# A nanobody against pyridoxamine 5'-phosphate oxidase

The nanobody covered a surface of β-strands and adjoining loops on an actinomycete pyridoxamine 5'-phosphate oxidase, where valines and a phenylalanine lay among aspartates. Every effect reported here came from a model's assessment of a predicted interface, so neither structures nor outcomes were measured.

Target sequence: MSVKVDLDRLSGTLADFTFAYLVTVGDDFRAHTVAVSPVLSGGTFDVGPVGNGTRRNTSAHPDVTLVWPPHDPGGHSLIVDGRGRVDGDAVTVTPVGAVLHRPAPT

Starting nanobody: QVKLEESGGGLVQAGGSLRLSCAASGRYGDVMEIGWFRQTPGKERELVAAINGRTGGTHYADSVKGRFTISRDNAKSTVYLQMNSLKPEDTAVYYCAALEYLDGKRYWGPGTQVTVSS

Here is the predicted structure of the unmutated complex.
């Protein structure tokens, strides 16, 4: 279940979260996921240095996703979809949309 | 949980056009990427074109850039591949594919044959 998050409220929402995963997609439609500590500044996430596979995916497929897992069990994940850019060994992500997500009750 | 059904394949002469459709049912809003792969006998499926379900960003294989256009109609949960200036080397089975967002699973349609005669 997902609830939209306005992008101008991301700073406040992020206070409940610690680290994230950057999810990128290769030409084989396989997700490549790495742990990152993104910093939001000026409306853009600085994801920091990432490996070669993540950079190749981001250059070829700039539509990427950041996922902050819930801090507490049963809580929401924060999911930010955006456009990635490779700069040297690092990636930045410009958000396009964001949601809070929790698995549907069983 | 995503079910994909292709249509629009067939026989066409070189230089001609076809439009493939992929109807998605189930949880279309949870799809991270949806697009088209193609496969010739004895080879691996190769990506042709993709569109991100949330950002709308598109990606194309170099071999089809400028000739093929991927698009979507979210109201109908349908993705299209407009194939123009077709060449005999475009002959393949075309598969609609989706990458579901949070489970990371790839889903495939049954495929549709495209045959381009010289």
């Amino acid at each position: 279940m997902s609830v939209k998050v306005d992008l101008d409220r991301l700073s406040g929402t992020l206070a409940d979260f610690t680290f994230a995963y950057l999810v990128t997609v290769g030409d084989d439609f396989r997700a490549h996921t790495v742990a990152v500590s993104p910093v939001l500044s000026g409306g853009t996430f600085d994801v920091g240095p990432v490996g070669n596979g993540t950079r190749r995916n981001t250059s070829a497929h700039p539509d990427v996703t950041l996922v902050w897992p819930p801090h507490d069990p049963g809580g929401h994940s924060l999911i930010v979809d955006g456009r990635g850019r490779v700069d040297g060994d690092a990636v930045t992500v410009t958000p396009v949309g964001a949601v809070l997500h929790r698995p549907a009750p069983t | 949980q995503v079910k994909l059904e292709e249509s629009g394949g067939g026989l066409v002469q070189a230089g001609g056009s076809l439009r493939l459709s992929c109807a998605a049912s189930g949880r279309y809003g949870d799809v991270m990427e949806i697009g088209w792969f193609r496969q010739t006998p004895g080879k691996e499926r190769e990506l042709v074109a993709a569109i991100n379900g949330r950002t709308g960003g598109t990606h194309y294989a170099d071999s089809v850039k400028g000739r093929f256009t991927i698009s979507r109609d979210n109201a109908k949960s349908t993705v299209y591949l407009q194939m123009n200036s077709l060449k005999p080397e475009d002959t393949a089975v075309y598969y609609c594919a989706a990458l579901e967002y949070l489970d990371g699973k790839r889903y495939w349609g049954p495929g549709t044959q495209v045959t381009v005669s010289s």

Numbering is sequential along each chain, not by an antibody scheme, and residues belong to the binder unless marked as the target's. Each candidate was built on the running best, initially the starting nanobody.

## CDR2 and CDR3 against the strands

I assessed Thr55Ile + Ala97Asn; the binder was predicted to underperform the running best by a wide margin. In CDR2, Thr55 had hydrogen-bonded to target Asp63, while Ala97 in CDR3 had rested against target Phe29. The candidate could not be placed reliably, so its contacts were unknown. A polar amide beside the aromatic ring may have been costly, but the mutations were not separated.

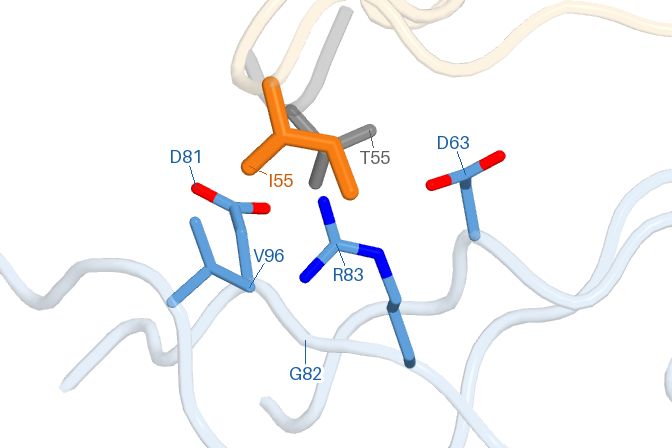
Thr55Ile laid onto the earlier pose near target Asp63, Asp81 and Val96, with the old side chain gray, the new one orange and target residues blue. These views use one predicted model apiece and draw its polar contacts as dashes; the text goes by what most predictions agree on, which may be fewer bonds.

If I had to sum up the prediction for Tyr101Leu, it would be "far better". This CDR3 tyrosine had contacted target Thr65; leucine kept that contact and added target Val23 and Ile79. A compact aliphatic side chain probably fitted this hydrophobic patch better than a phenol did. Met32 also traded target Val25 for Val64. The candidate became the running best.

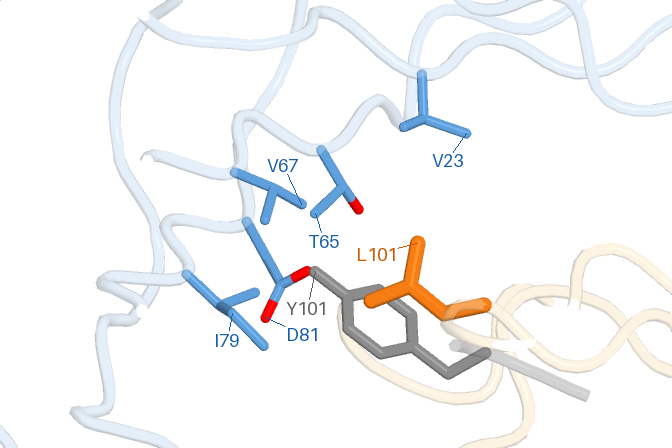
Tyr101Leu among target Val23, Thr65 and Ile79.

Relative to the running best, Val31Ile + Thr55Ile made the predicted interaction stronger. Position 31 in CDR1 had no persistent target contact either way. Ile55 gave up threonine's hydrogen bond but lay against target Asp63, Asp81, Gly82 and Val96. Meanwhile, Asn52 gained a hydrogen bond to the backbone of target Asp63, and the Gly57 backbone bonded to the same aspartate.

The contacts pointed to improved CDR2 packing, although Ile31 could have contributed. Both mutations were carried forward, and Ala97Asn now looked the likelier cause of the first candidate's loss.

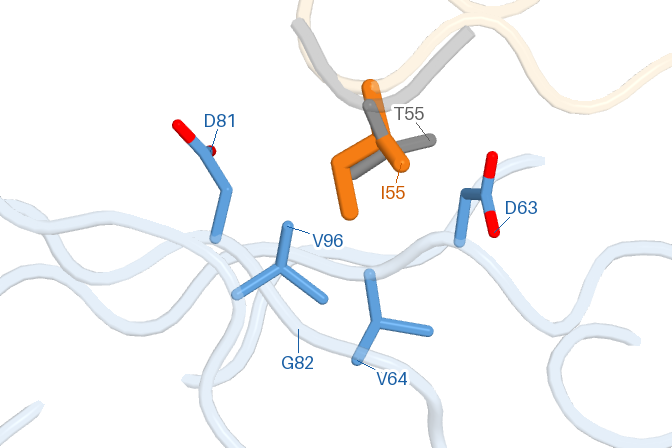
Thr55Ile beside target Asp63, Asp81, Gly82 and Val96.

## Around target Asp63 and Phe29

I assessed Gly35Val + Ile55Gln; the modelled binder fell far short of the running best. Gly35 in CDR1 had only grazed target Phe29, and Ile55 had reached target Val96. No dependable pose emerged, so crowding by valine and lost hydrophobic packing at position 55 both remained conjectures.

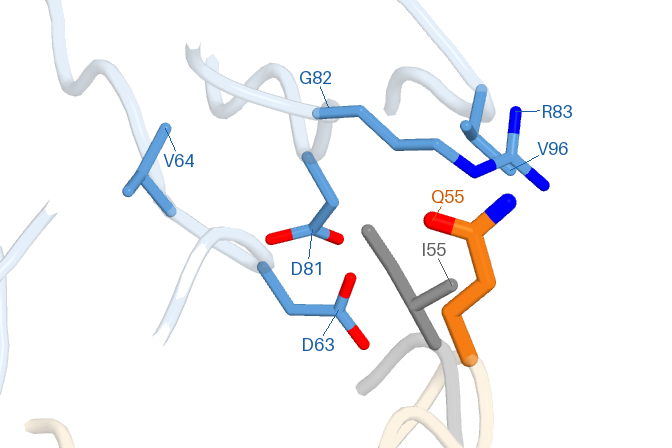
Ile55Gln laid onto the earlier pose near target Asp63, Asp81 and Val96.

In brief, the prediction for Asn52Arg + Arg106Ser was "far worse". Arg52 hydrogen-bonded to target Thr65 and the backbone of target Asp63 and Val64. In CDR3, however, Ser106 lost arginine's bond to the target Asp28 backbone and its packing against target Phe29 and Arg30, merely brushing the ring. Phe37, Leu47 and Ala50 also lost contacts in that region. The new bonds apparently could not offset a looser hold there.

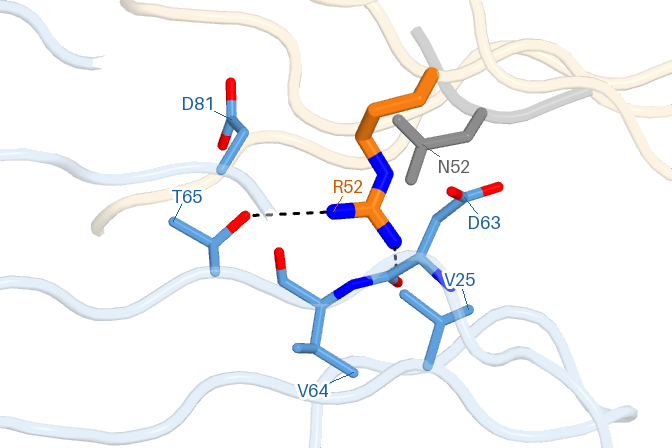
Asn52Arg beside target Asp63, Val64 and Thr65.

Relative to the running best, Ala50Tyr + Ile55Asn made the computed interaction much weaker. Ala50 in CDR2 had sat against target Phe29, where tyrosine may have been too bulky. Asparagine also removed the hydrophobic side chain facing target Val96. Without a reliable pose, neither explanation could be checked.

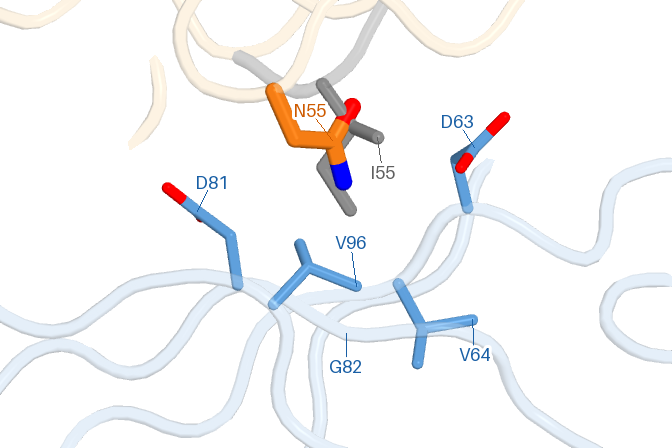
Ile55Asn with target Asp63, Asp81 and Val96.

I assessed Asn52His; the binder was predicted to underperform the running best. Histidine touched target Asp63 and Asp81 but lacked asparagine's hydrogen bond to the target Asp63 backbone. The ring probably could not reproduce the small amide's geometry.

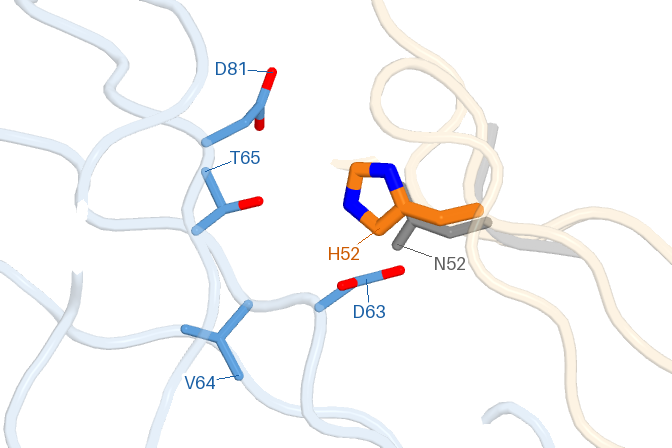
Asn52His beside target Asp63 and Asp81.

Summed up, Met32Ser + Asn52Lys was computed to be far worse. Met32 in CDR1 had leaned on target Val23 and Thr24, whereas serine made no lasting contact. Lys52 kept the bond to the target Asp63 backbone and added one to target Thr65, but Glu33, Arg54 and Ile55 lost some packing. Either the shortened side chain or the long lysine could have unsettled the fit.

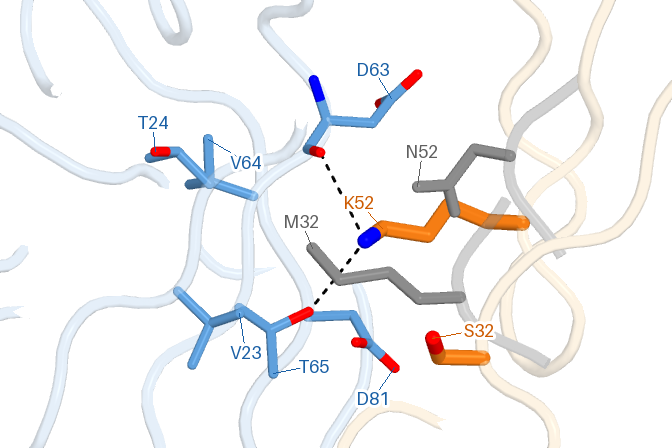
Met32Ser + Asn52Lys with target Val23, Thr24, Asp63 and Thr65.

## Along target Thr65, Asp81 and Val96

Against the running best, Ile34Val + Leu101Arg made predicted binding much weaker. Position 34 in CDR1 stayed at the fringe of target Phe29. Arg101 formed a hydrogen bond to target Thr65 and a salt bridge with target Asp81, but gave up target Val23 and Ile79. As with tyrosine, this suggested a preference for aliphatic packing at 101, although Val34 was not tested alone.

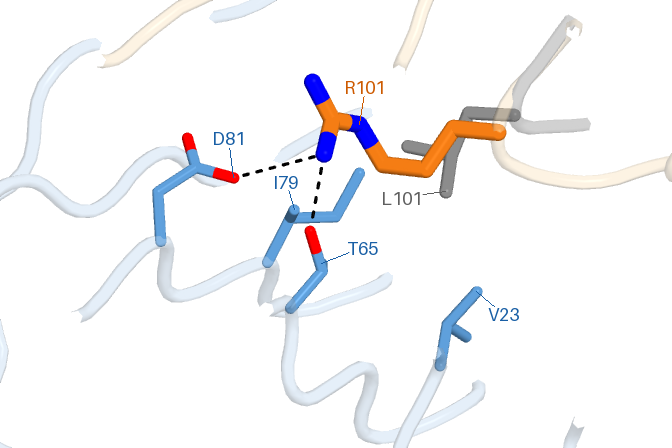
Leu101Arg among target Val23, Thr65, Ile79 and Asp81.

I assessed Ile34Thr + Asn52Gln; the binder trailed the running best in the prediction. Thr34, like isoleucine, hardly reached target Phe29. Gln52 still touched target Asp63 but lost the backbone hydrogen bond, perhaps because its extra methylene misplaced the amide. An effect of Thr34 on the nanobody's own fold also remained possible.

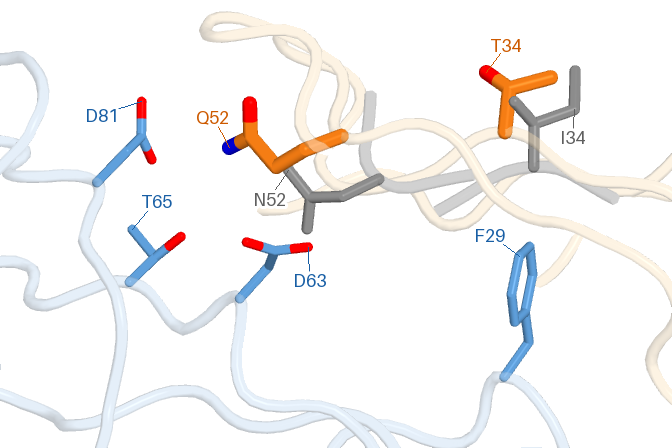
Ile34Thr + Asn52Gln with target Phe29, Asp63 and Thr65.

The computed verdict on Ile55Asn + Gly56Ala was "far worse". Asn55 hydrogen-bonded to target Asp63 but no longer covered target Asp81 and Gly82, and Ala56 lost glycine's faint contact with target Asp63. The bonds from Gly57 to target Asp63 and from His59 to target Asp27 also disappeared. Reduced packing, the loss of a flexible glycine, or both may have shifted CDR2.

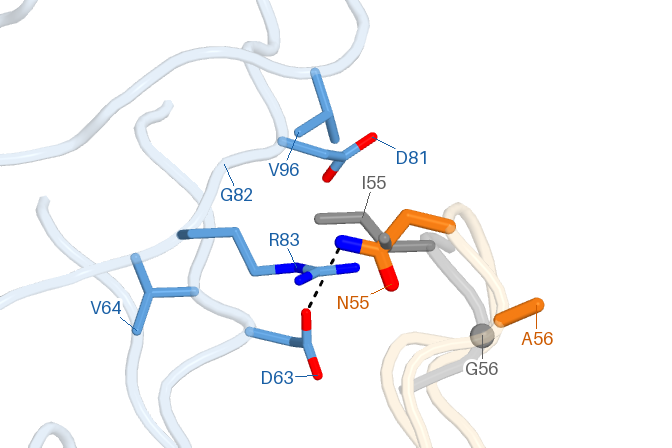
Ile55Asn + Gly56Ala near target Asp63, Asp81, Gly82 and Val96.

## Target Ala31 and its surroundings

Relative to the running best, Leu102Phe + Gly104Leu made the modelled interaction stronger. In CDR3, Phe102 kept leucine's contact with target His101 and also reached target Ile79, which Leu101 released. Leu104 met target Ala31, where glycine had made no consistent contact. The larger hydrophobic side chains plausibly covered more of the strands, though their separate shares were unknown. Both were carried forward.

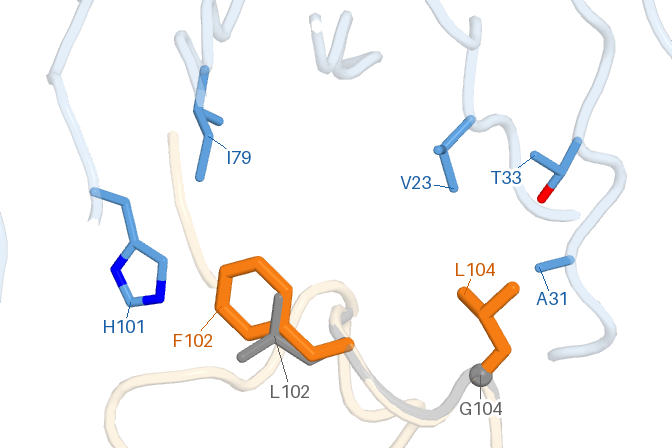
Leu102Phe + Gly104Leu with target Ala31, Ile79 and His101.

I assessed Ile34Met; the binder was predicted to perform much like the running best. Both side chains only skimmed target Phe29, consistent with little direct role at the interface. Ile34 was retained.

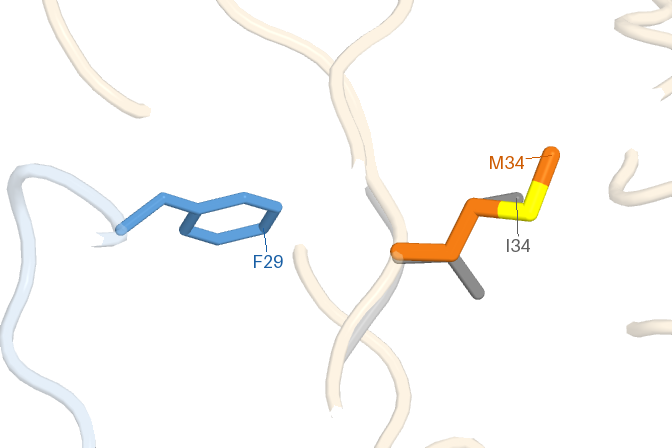
Ile34Met near target Phe29.

In a word, the prediction for His59Gly + Leu104Phe was "worse". His59 in CDR2 had hydrogen-bonded to target Asp27 and the target Ala60 backbone while resting against target Ala60 and His61; glycine kept none of this. Phe104 touched target Val23 as well as Ala31, but Leu101 lost target Thr65. Removing histidine seemed the likelier cost, though the pair left that unproven.

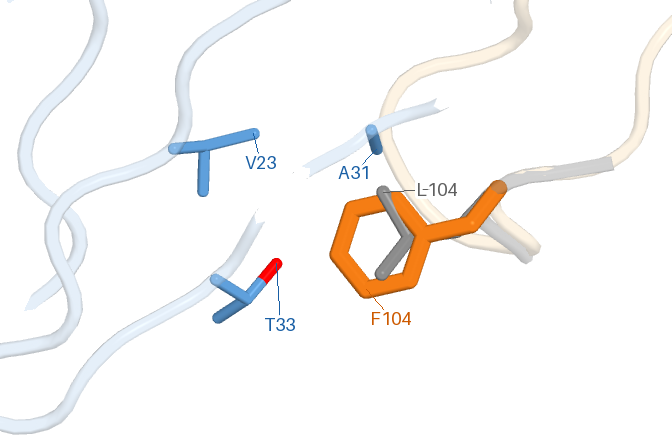
Leu104Phe beside target Val23, Ala31 and Thr33.

## The CDR2 and CDR1 loops

Compared with the running best, Asn52Met made the predicted interaction far weaker. Methionine touched target Asp63 but lacked an amide to bond with its backbone. Met32, Glu33 and Ile55 lost contacts, while Leu101 gained target Val67 and Ile79. Losing this polar anchor may have shifted the binder across the strands.

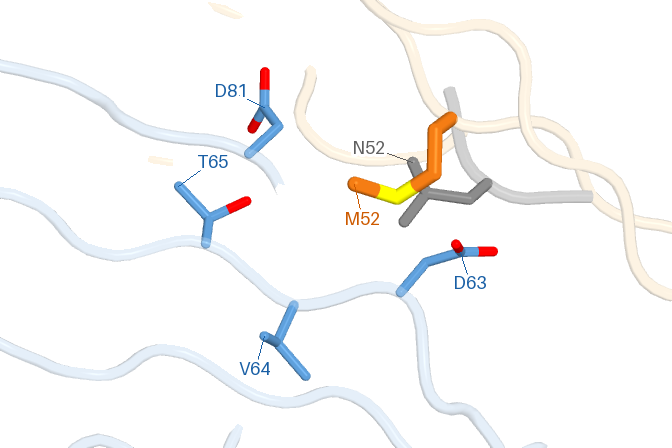
Asn52Met near target Asp63, Val64 and Thr65.

I assessed Gly29Ala; the binder was computed to fall far below the running best. Neither residue at this CDR1 position held a target contact, so direct contacts did not explain the result. Elsewhere, Arg27 gained target Pro103 and Thr106, and Tyr28 gained target His101, while Met32 lost target Val23 and Thr24, and Glu33 lost target Val25. Glycine may have allowed a loop shape that alanine disfavored.

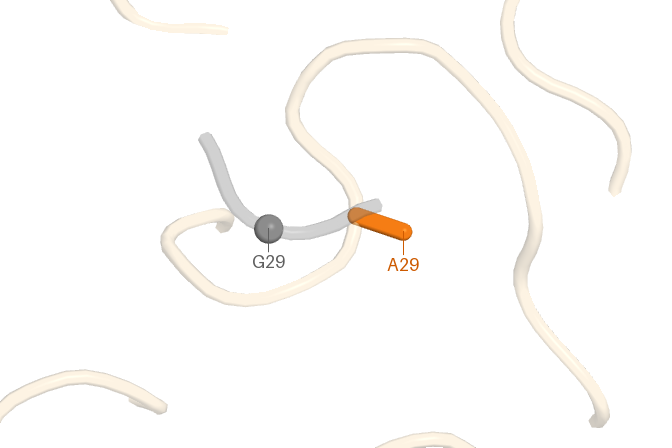
Gly29Ala, with the old binder laid onto the new pose and no target residue near enough to draw.

## The whole interface

The overall best design carried Val31Ile + Thr55Ile + Tyr101Leu + Leu102Phe + Gly104Leu. It was predicted to be far better than the start, with a confidently modelled interface.

Final nanobody: QVKLEESGGGLVQAGGSLRLSCAASGRYGDIMEIGWFRQTPGKERELVAAINGRIGGTHYADSVKGRFTISRDNAKSTVYLQMNSLKPEDTAVYYCAALELFDLKRYWGPGTQVTVSS

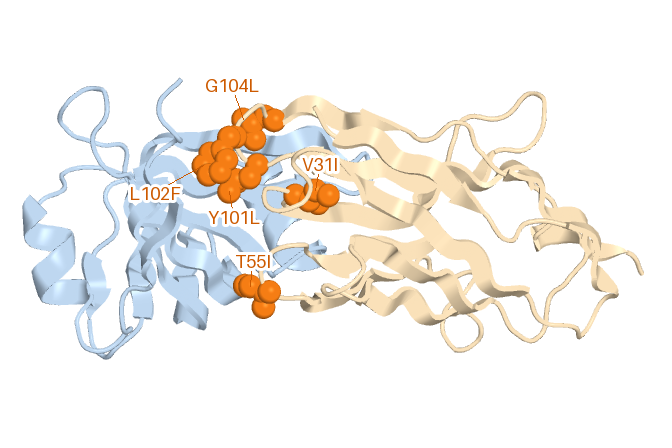
The final complex, with the target pale blue, the binder pale orange and side chains that differ from the start as orange spheres.

The predictions favored a hydrophobic CDR3 over the target's strands. Leu101 at target Val23 and Thr65 had the clearest support, while Phe102 and Leu104 were favored as a pair at target Ile79, His101 and Ala31. In CDR2, they favored the short amide of Asn52 at the target Asp63 backbone and, on evidence from paired mutations, hydrophobic Ile55 and hydrogen-bonding His59. The best model also kept Met32 on target Val23, a salt bridge from Arg54 to target Asp81, and Glu33, Phe37, Leu47, Ala50, Ala97 and Arg106 around target Phe29.

The predictions disfavored larger residues at 52 and alanine in place of Gly29. Less certainly, they argued against enlarging Gly35, Ala50, Gly56 or Ala97, trimming Met32, His59 or Arg106, and placing amides at 55 or arginine at 101. New hydrogen bonds or a salt bridge did not rescue candidates that gave up hydrophobic packing.